# Interface edits in an antibody Fv modelled against bacterial chorismate mutase

Target sequence, a bacterial chorismate mutase or one domain of it: MSKKEIDKIRKGIDKIDLQLLYLFNRRAELVLEMAKTKVKIGEKLFDPKRERDVFVSITEKNPGPLSPDAIVRLYERIIDESRRLERTEVYDKEKE

Starting Fv sequence (VH and VL, 223 residues): VH: EVQLVESGGGLVQPGKSLKLSCEASGFTSEFDIMHWVRQAPGRGLESVAYIGLSESLKKYADAVKGRFTVSRDNAKNLLFLQMNILKSEDTAMYYCAREAPLTYYWGQGTMVTVSS VL: DIQMTQSPSSLPASLGDRVTINCQASQDIGKGLNWYQQKPGKAPKLLIYYADYLEDGVPSRFSGSGSGRDSSFTISSLESEDIGSYYCQQTRKHLITFGPGTKLEIK

Here is the predicted structure of the unmutated complex.
Amino acid sequence: MSKKEIDKIRKGIDKIDLQLLYLFNRRAELVLEMAKTKVKIGEKLFDPKRERDVFVSITEKNPGPLSPDAIVRLYERIIDESRRLERTEVYDKEKE
Amino acid sequence: EVQLVESGGGLVQPGKSLKLSCEASGFTSEFDIMHWVRQAPGRGLESVAYIGLSESLKKYADAVKGRFTVSRDNAKNLLFLQMNILKSEDTAMYYCAREAPLTYYWGQGTMVTVSS
Amino acid sequence: DIQMTQSPSSLPASLGDRVTINCQASQDIGKGLNWYQQKPGKAPKLLIYYADYLEDGVPSRFSGSGSGRDSSFTISSLESEDIGSYYCQQTRKHLITFGPGTKLEIK
């Protein structure tokens, strides 16, 4: 009875998780394209103003039920992993 | 609702060129990866090319490298396939497809026949 | 590129039969695999995504399983409308690649 309902909810969550995984990687691809463009035009990769703008934007747009603090913590991890990816893929290419 | 409509197919002689178009309508995103997939008569499906946001995010199947060029015009929601130096083995139905998180949206296809 | 194989290439079956189609990848694709049905003259129709998730609107008699390099697709009880060709597609890595197809026919 309730196990069937739990299994249905779990499949719904799994379906959402697949979409999140896809979107994280699409975001990462755009981050890399941005980083490569910045190198070409001589701009710095680190942009703390842009990062602050992202945190303001997601907090303002957050409908819940996750708290603003929870959303900020999630985006901190996303941005940290983006910086790690930029270092690996951009710095490695400049290594000669 | 997403709809994809291919056009530009037809009969063409070997060595000639043809440009295919795909018009996307409904819910679309310029960040979505778009694909060209072909199917020769009586044969299976074969990826030809894909393109992401920009020229740096594209790739071709070995069979068409150097002859085909994929491009897009995001302002007009158009995807293109420029096919040069066409060969008889390029004869196929050409589909465009839009990649989404859980699915692919397909057009109805446009037929390209390369024959003398 | 990731090579995909599929067996059988042709599958005659009777109404009500349980039908299984197998797909193999040249390298580990995890669960990055879709199954399509294609009718003559039509675009492919997605049935199963991510190896074992049923696309909305697809009858529950269709199912998929597998991970890694080996995957399978099953129709639990064949119906006449299920005639057509079936393709697996790896989605792990661009370019995406397809199996050669299985033609399902009523004998």
């Amino acid at each position: 009875m309730s196990k069937k309902e739990i299994d249905k909810i779990r499949k719904g969550i799994d379906k959402i998780d697949l979409q999140l995984l896809y979107l994280f990687n699409r975001r990462a691809e755009l981050v890399l394209e941005m980083a490569k463009t910045k190198v070409k035009i001589g701009e710095k990769l680190f942009d703390p103003k842009r990062e602050r703008d992202v945190f303001v934007s997601i907090t303002e747009k957050n409908p819940g039920p996750l708290s603003p603090d929870a959303i900020v913590r999630l985006y901190e991890r996303i941005i940290d992993e983006s910086r790690r990816l930029e270092r690996t893929e951009v710095y490695d290419k400049e290594k000669e | 609702e997403v709809q994809l409509v291919e056009s530009g197919g037809g009969l063409v002689q070997p060595g000639k060129s043809l440009k295919l178009s795909c018009e996307a309508s409904g819910f679309t995103s310029e960040f979505d990866i778009m694909h060209w997939v072909r199917q020769a008569p009586g044969r299976g499906l074969e990826s030809v090319a894909y393109i992401g946001l920009s020229e740096s995010l594209k790739k071709y199947a070995d069979a068409v490298k150097g002859r085909f060029t994929v491009s897009r015009d995001n302002a007009k929601n158009l995807l293109f396939l420029q096919m040069n130096i066409l060969k008889s083995e390029d004869t196929a139905m050409y589909y465009c497809a839009r990649e989404a998180p859980l699915t692919y949206y397909w057009g109805q296809g446009t037929m390209v026949t390369v024959s003398s | 590129d990731i090579q995909m194989t599929q067996s059988p290439s042709s599958l005659p079956a009777s109404l009500g039969d349980r039908v299984t189609i197998n797909c193999q990848a040249s390298q580990d694709i995890g669960k990055g695999l879709n199954w399509y049905q294609q009718k003559p003259g039509k675009a492919p129709k997605l049935l199963i995504y991510y190896a074992d998730y049923l696309e909305d609107g697809v009858p529950s008699r269709f199912s998929g399983s597998g991970s890694g390099r080996d995957s399978s697709f099953t129709i639990s009880s064949l119906e006449s409308e299920d005639i057509g060709s079936y393709y697996c597609q790896q989605t792990r890595k661009h370019l995406i690649t397809f199996g050669p197809g299985t033609k399902l026919e009523i004998k």

Binder residues carry the prefix H: or L: for the heavy or light chain, and target residues have no prefix. Numbering is sequential along each chain and follows no antibody scheme. All structures and effects on binding were computed predictions, and none was measured.

The site lay on a helical surface of the target. At one end, L:Y50 and L:Y53 rested against L18, and L:D56 formed a salt bridge with K15. CDR-H3 occupied the middle, where H:E99 hydrogen-bonded to Y22, and H:P101 and H:L102 together covered K15, L18, Q19 and Y22. Further along, CDR-H1 met R26 and L30, and CDR-H2 met L30 and E33. Each mutant was made from the running best and compared with it.

## CDR-H3 and the light-chain loops

H:L102I appeared to be neutral for predicted binding. The leucine in CDR-H3 had lain against K15, L18 and Q19, whereas isoleucine reached only K15. The two side chains are equal in size, but isoleucine branches closer to the backbone, which may explain its narrower coverage. The contacts it gave up seemed to contribute little, and the starting design remained the running best.

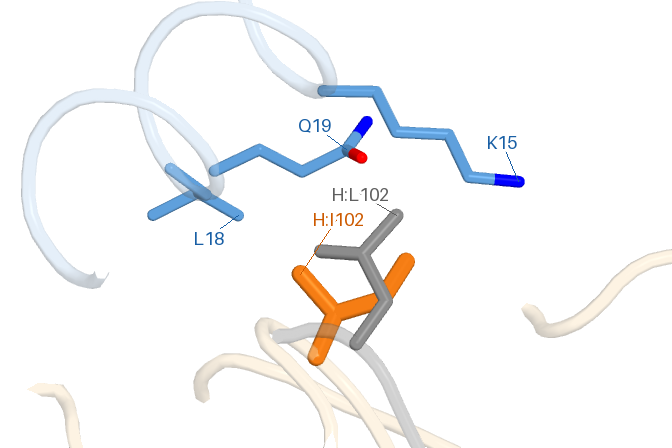
H:L102I is shown with target K15, L18 and Q19, with the old side chain in gray, the new one in orange and the target residues in blue. The close-ups each come from a single predicted structure, whose polar contacts are dashed; the description keeps to bonds found in a majority of the models.

The computed reading of H:E99D/L:D56I was a large probable loss in affinity. H:E99 had both touched and hydrogen-bonded to Y22, and L:D56 had paired with K15, but the mutant could not be placed reliably on the target. Aspartate is one methylene shorter than glutamate and may have fallen short of Y22, while isoleucine cannot form a salt bridge. Either edit could have been responsible, and neither was kept.

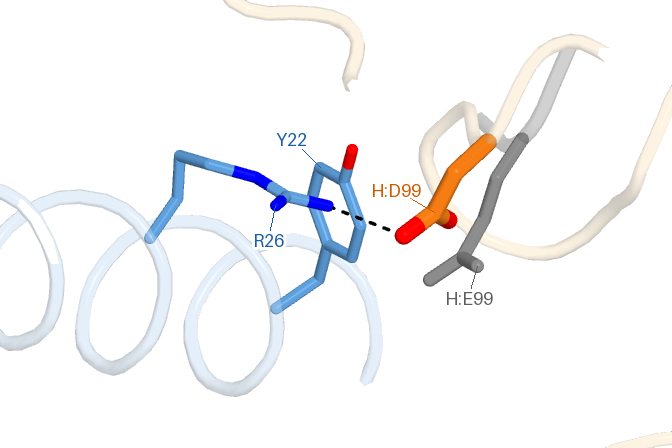
H:E99D is shown with target Y22 and R26.

L:H94R was predicted to render the binder more potent at binding the target. The histidine in CDR-L3 had made no consistent contact, whereas arginine formed a salt bridge with E29. Its long side chain also brought a positive charge close to R26, but the attraction to E29 apparently outweighed that repulsion. This mutant became the running best.

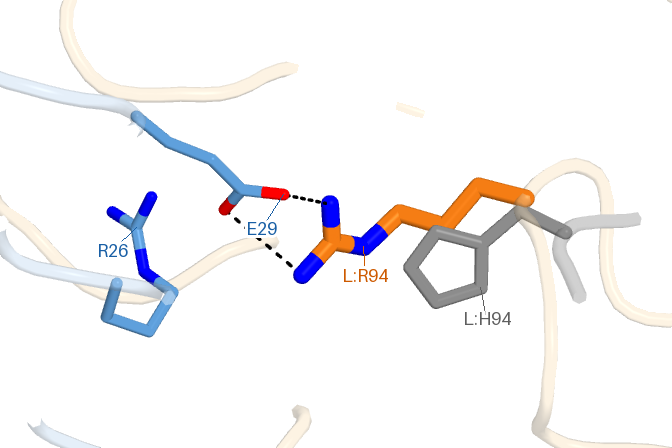
L:H94R is shown with target R26 and E29.

In the calculations, L:R94D appeared to compromise binding. Aspartate lost the bridge to E29 and found no stable partner. Elsewhere, H:F31 lost its contact with L30, and H:S54 its hydrogen bond to E33. An acid might in principle have paired with R26, but the three residues seen here suggested that the position was best served by a long, positive side chain able to reach E29. L:R94 was retained.

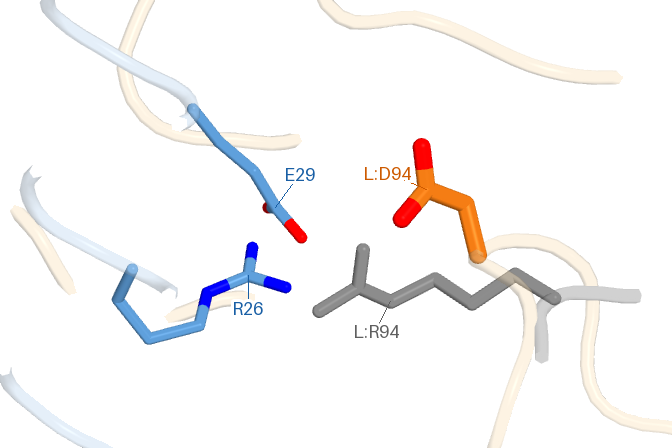
L:R94D is shown with target R26 and E29.

For H:P101D, the prediction pointed to a loss in affinity. Proline had sat against Q19 and Y22, while aspartate only grazed Y22 and L23. The neighbouring H:L102 exchanged its contact with Q19 for one with Y22, and H:L57 came away from E33. Proline probably supplied both a nonpolar surface and a restraint on the shape of CDR-H3, neither of which aspartate could replace. The edit was dropped.

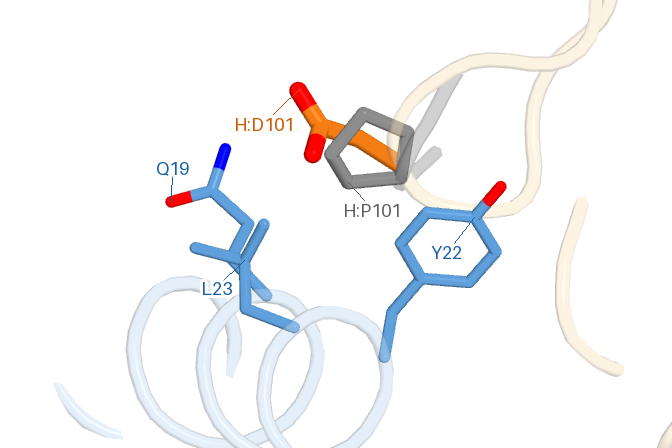
H:P101D is shown with target Q19, Y22 and L23.

## CDR-H1, CDR-H2 and the surface around R26 and E33

H:I33Y rendered the binder less potent in modelled binding. Both isoleucine and tyrosine lay against R26, so the larger ring gained no new partner, and the hydrogen bond from H:S54 to E33 disappeared. Tyrosine can stack favorably with arginine, but here its bulk may have disturbed the seating of the adjacent CDR-H2. Isoleucine stayed in place.

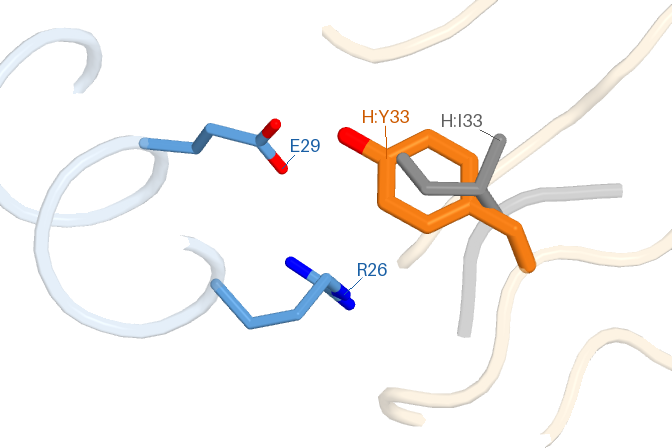
H:I33Y is shown with target R26 and E29.

By the prediction, H:L53N/H:S56M appeared to boost binding. H:L53 had made a nonpolar contact with L30, which asparagine exchanged for a hydrogen bond to E33. H:S56 had only brushed E33, whereas the longer methionine lay against K36, plausibly using the hydrocarbon stem of the lysine as a packing surface. The gain could not be assigned to either edit alone, and both were carried into the running best.

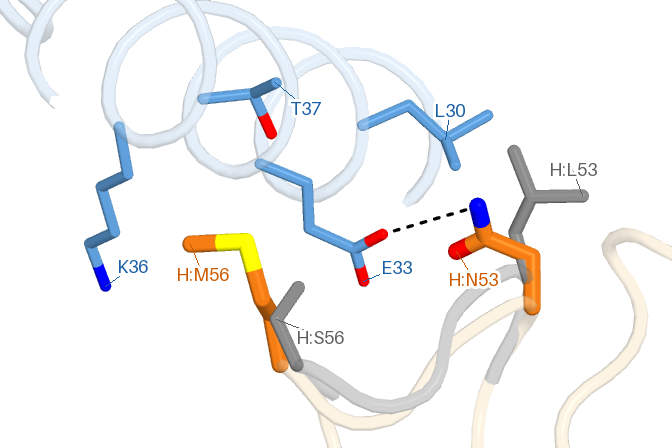
H:L53N/H:S56M is shown with target L30, E33, K36 and T37.

The computed reading of H:F31V was probably no real difference in affinity. Valine preserved both the backbone hydrogen bond to R26 and the contact with L30. A backbone bond requires no particular side chain, and a small hydrophobic group evidently sufficed beside L30. The bond from H:N53 to E33 was lost without an evident net penalty. The running best kept H:F31.

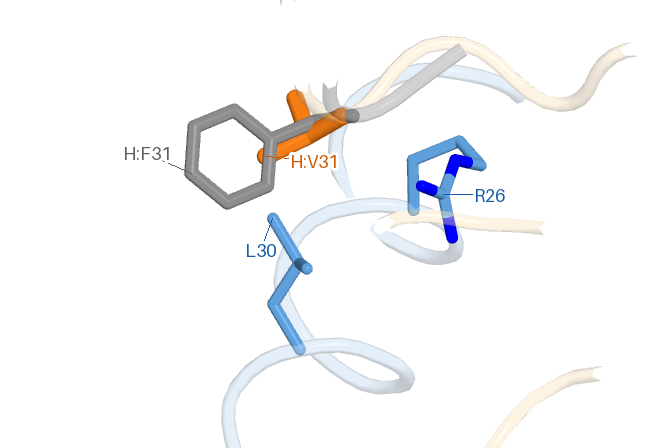
H:F31V is shown with target R26 and L30.

H:N53F was predicted to make the Fv a more potent binder. The hydrogen bond from asparagine to E33 gave way to a backbone hydrogen bond with the same residue, and the rest of CDR-H2 engaged more fully. H:S54 added a backbone bond to E33, H:M56 reached K40, and H:L57 came against E29. The ring had no clear packing partner on the target, so it may have acted indirectly by settling the loop into a better-fitting shape. This mutant became the running best.

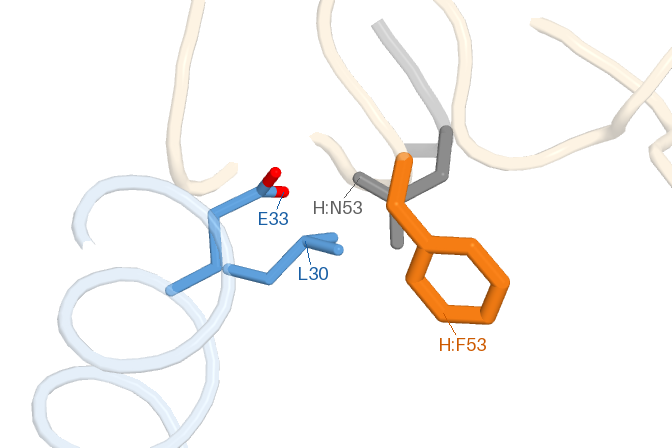
H:N53F is shown with target L30 and E33.

As modelled, H:L57R appeared to compromise binding severely. Leucine had rested against E29 and E33, and with arginine no dependable bound arrangement emerged. Although two glutamates might seem to invite a positive charge, leucine had probably fitted against their methylene groups in a space poorly suited to a longer, charged side chain. There were no reliable new contacts to confirm this explanation. The edit was discarded.

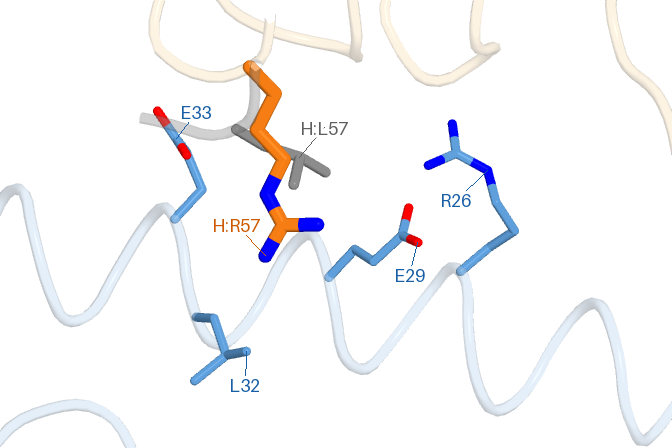
H:L57R is shown with target R26, E29, L32 and E33.

## Contacts along the site from L18 to E33

For H:S54A/L:Y50V, the prediction was a large loss in affinity. H:S54 had bonded to E33 through both backbone and side-chain interactions, whereas alanine, which lacks the hydroxyl, scarcely reached it. The backbone bond between H:F53 and E33 and the contact between H:L57 and E29 also vanished. In the light chain, valine still met L18 as tyrosine had. The contacts thus pointed toward H:S54A, although a cost from the smaller L:V50 could not be excluded. Neither edit was kept.

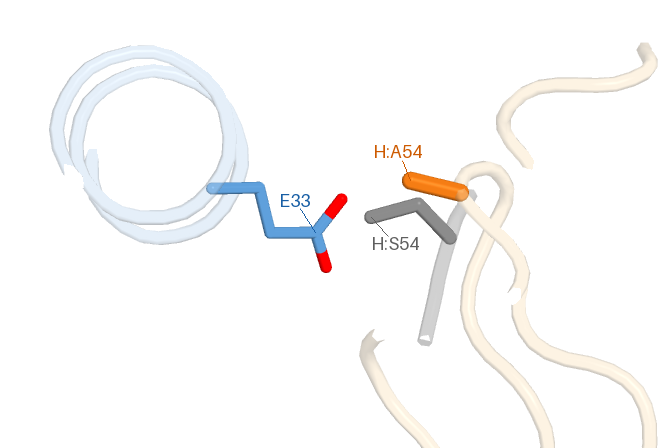
H:S54A is shown with target E33.

H:E99F rendered the binder far less potent in predicted binding. Glutamate had hydrogen-bonded to Y22 and lain against it, while the phenylalanine mutant yielded no trustworthy complex. A phenyl ring cannot replace the carboxylate as a partner for the tyrosine hydroxyl, and it may also have crowded the base of CDR-H3. A need for both polarity and reach would fit this result and the earlier mutant containing H:E99D. Glutamate was retained.

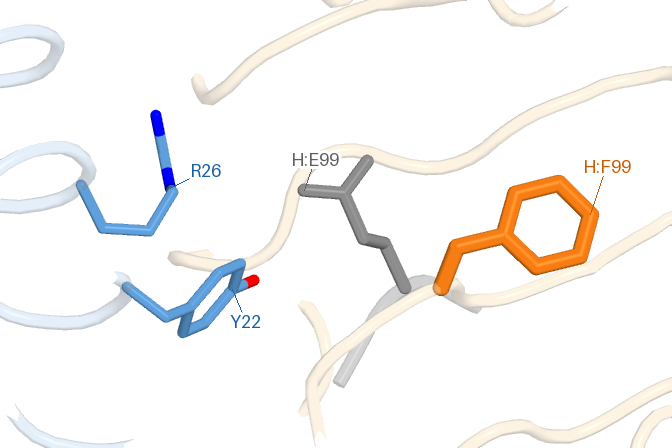
H:E99F is shown with target Y22 and R26.

In the calculations, H:F31D/H:G52R appeared to weaken binding greatly. H:F31 had contacted L30 and made a backbone bond to R26, and H:G52 had lain just within reach of E33. After the edits, the position of the Fv on the target was uncertain. Aspartate may have been unfavorable beside the nonpolar L30, where valine had been tolerated, and arginine may not have fitted where glycine had sat. The two effects could not be separated, and the running best was unchanged.

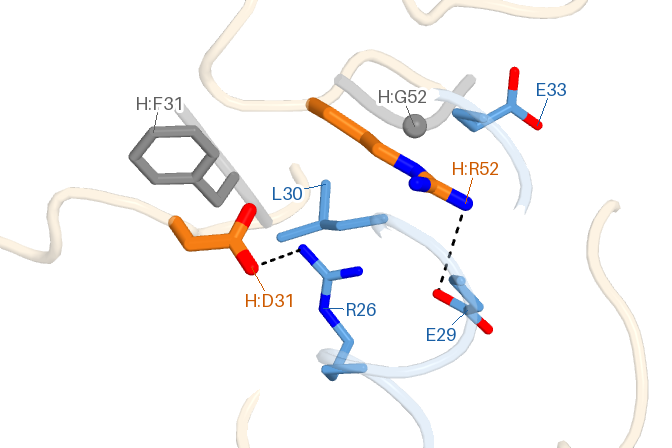
H:F31D/H:G52R is shown with target R26, E29, L30 and E33.

The modelled result for L:Y53W was probably no real change in affinity. Tyrosine had touched L18, and the larger tryptophan kept that contact while extending to D14 and K15. L:Y49 also gained a hydrogen bond to K15. The contacts did not explain why this broader footprint brought no benefit, and the edit was not carried forward.

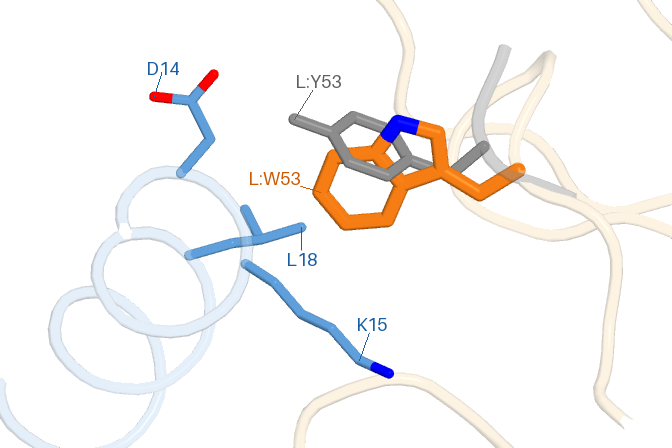
L:Y53W is shown with target D14, K15 and L18.

H:S54F was predicted to leave the binder much less potent at binding the target. Phenylalanine lay against E33 but made neither of the hydrogen bonds seen with serine. H:F53 also lost its backbone bond to E33, and H:M56 came away from E33 and K40. Together with the mutant containing H:S54A, this suggested that a small, hydroxyl-bearing side chain held CDR-H2 close to E33. Serine was kept.

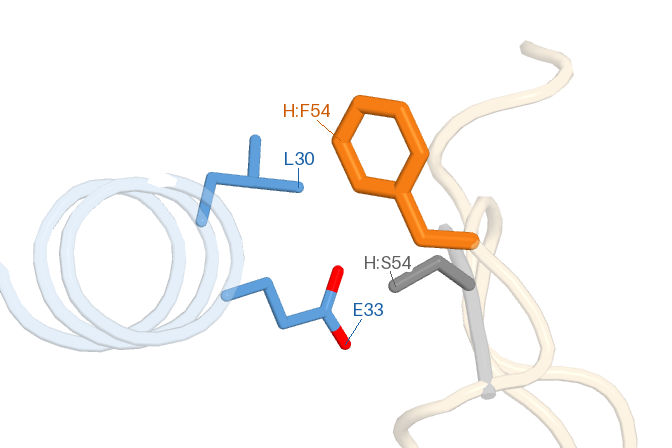
H:S54F is shown with target L30 and E33.

## The interface as a whole

The best design overall was the starting Fv with H:L53F/H:S56M/L:H94R, position H:53 having passed through asparagine. Its predicted binding was far better than that of the start, and its interface was modelled with moderate confidence.

Final Fv sequence: VH: EVQLVESGGGLVQPGKSLKLSCEASGFTSEFDIMHWVRQAPGRGLESVAYIGFSEMLKKYADAVKGRFTVSRDNAKNLLFLQMNILKSEDTAMYYCAREAPLTYYWGQGTMVTVSS VL: DIQMTQSPSSLPASLGDRVTINCQASQDIGKGLNWYQQKPGKAPKLLIYYADYLEDGVPSRFSGSGSGRDSSFTISSLESEDIGSYYCQQTRKRLITFGPGTKLEIK

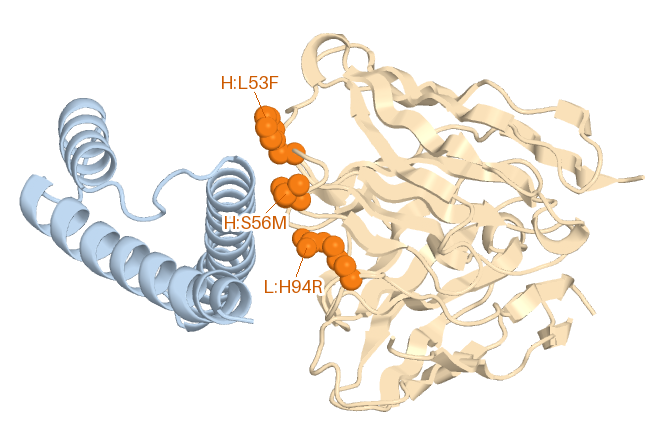
The whole final complex is shown with the target in pale blue, the binder in pale orange and the side chains that differ from the start as orange spheres.

The predictions favored a binder with three polar anchors along the helical site: glutamate at H:99 for Y22, arginine at L:94 for E29, and serine at H:54 for E33, the last supported by backbone hydrogen bonds in CDR-H2. Around these they favored nonpolar side chains, even opposite charged target residues. These were proline at H:101 against Q19 and Y22, isoleucine at H:33 against R26, and leucine at H:57 against E29 and E33. Phenylalanine was preferred to asparagine at H:53. Methionine at H:56 extended the interface to K36 and K40, although its contribution was never isolated.

Hydrophobic or aromatic replacements at H:31, H:102 and L:53 were tolerated without improving predicted binding. The predictions disfavored aspartate at L:94 or H:101, aromatic bulk at H:33, H:54 or H:99, and arginine at H:57, despite the acidic target residues beside it.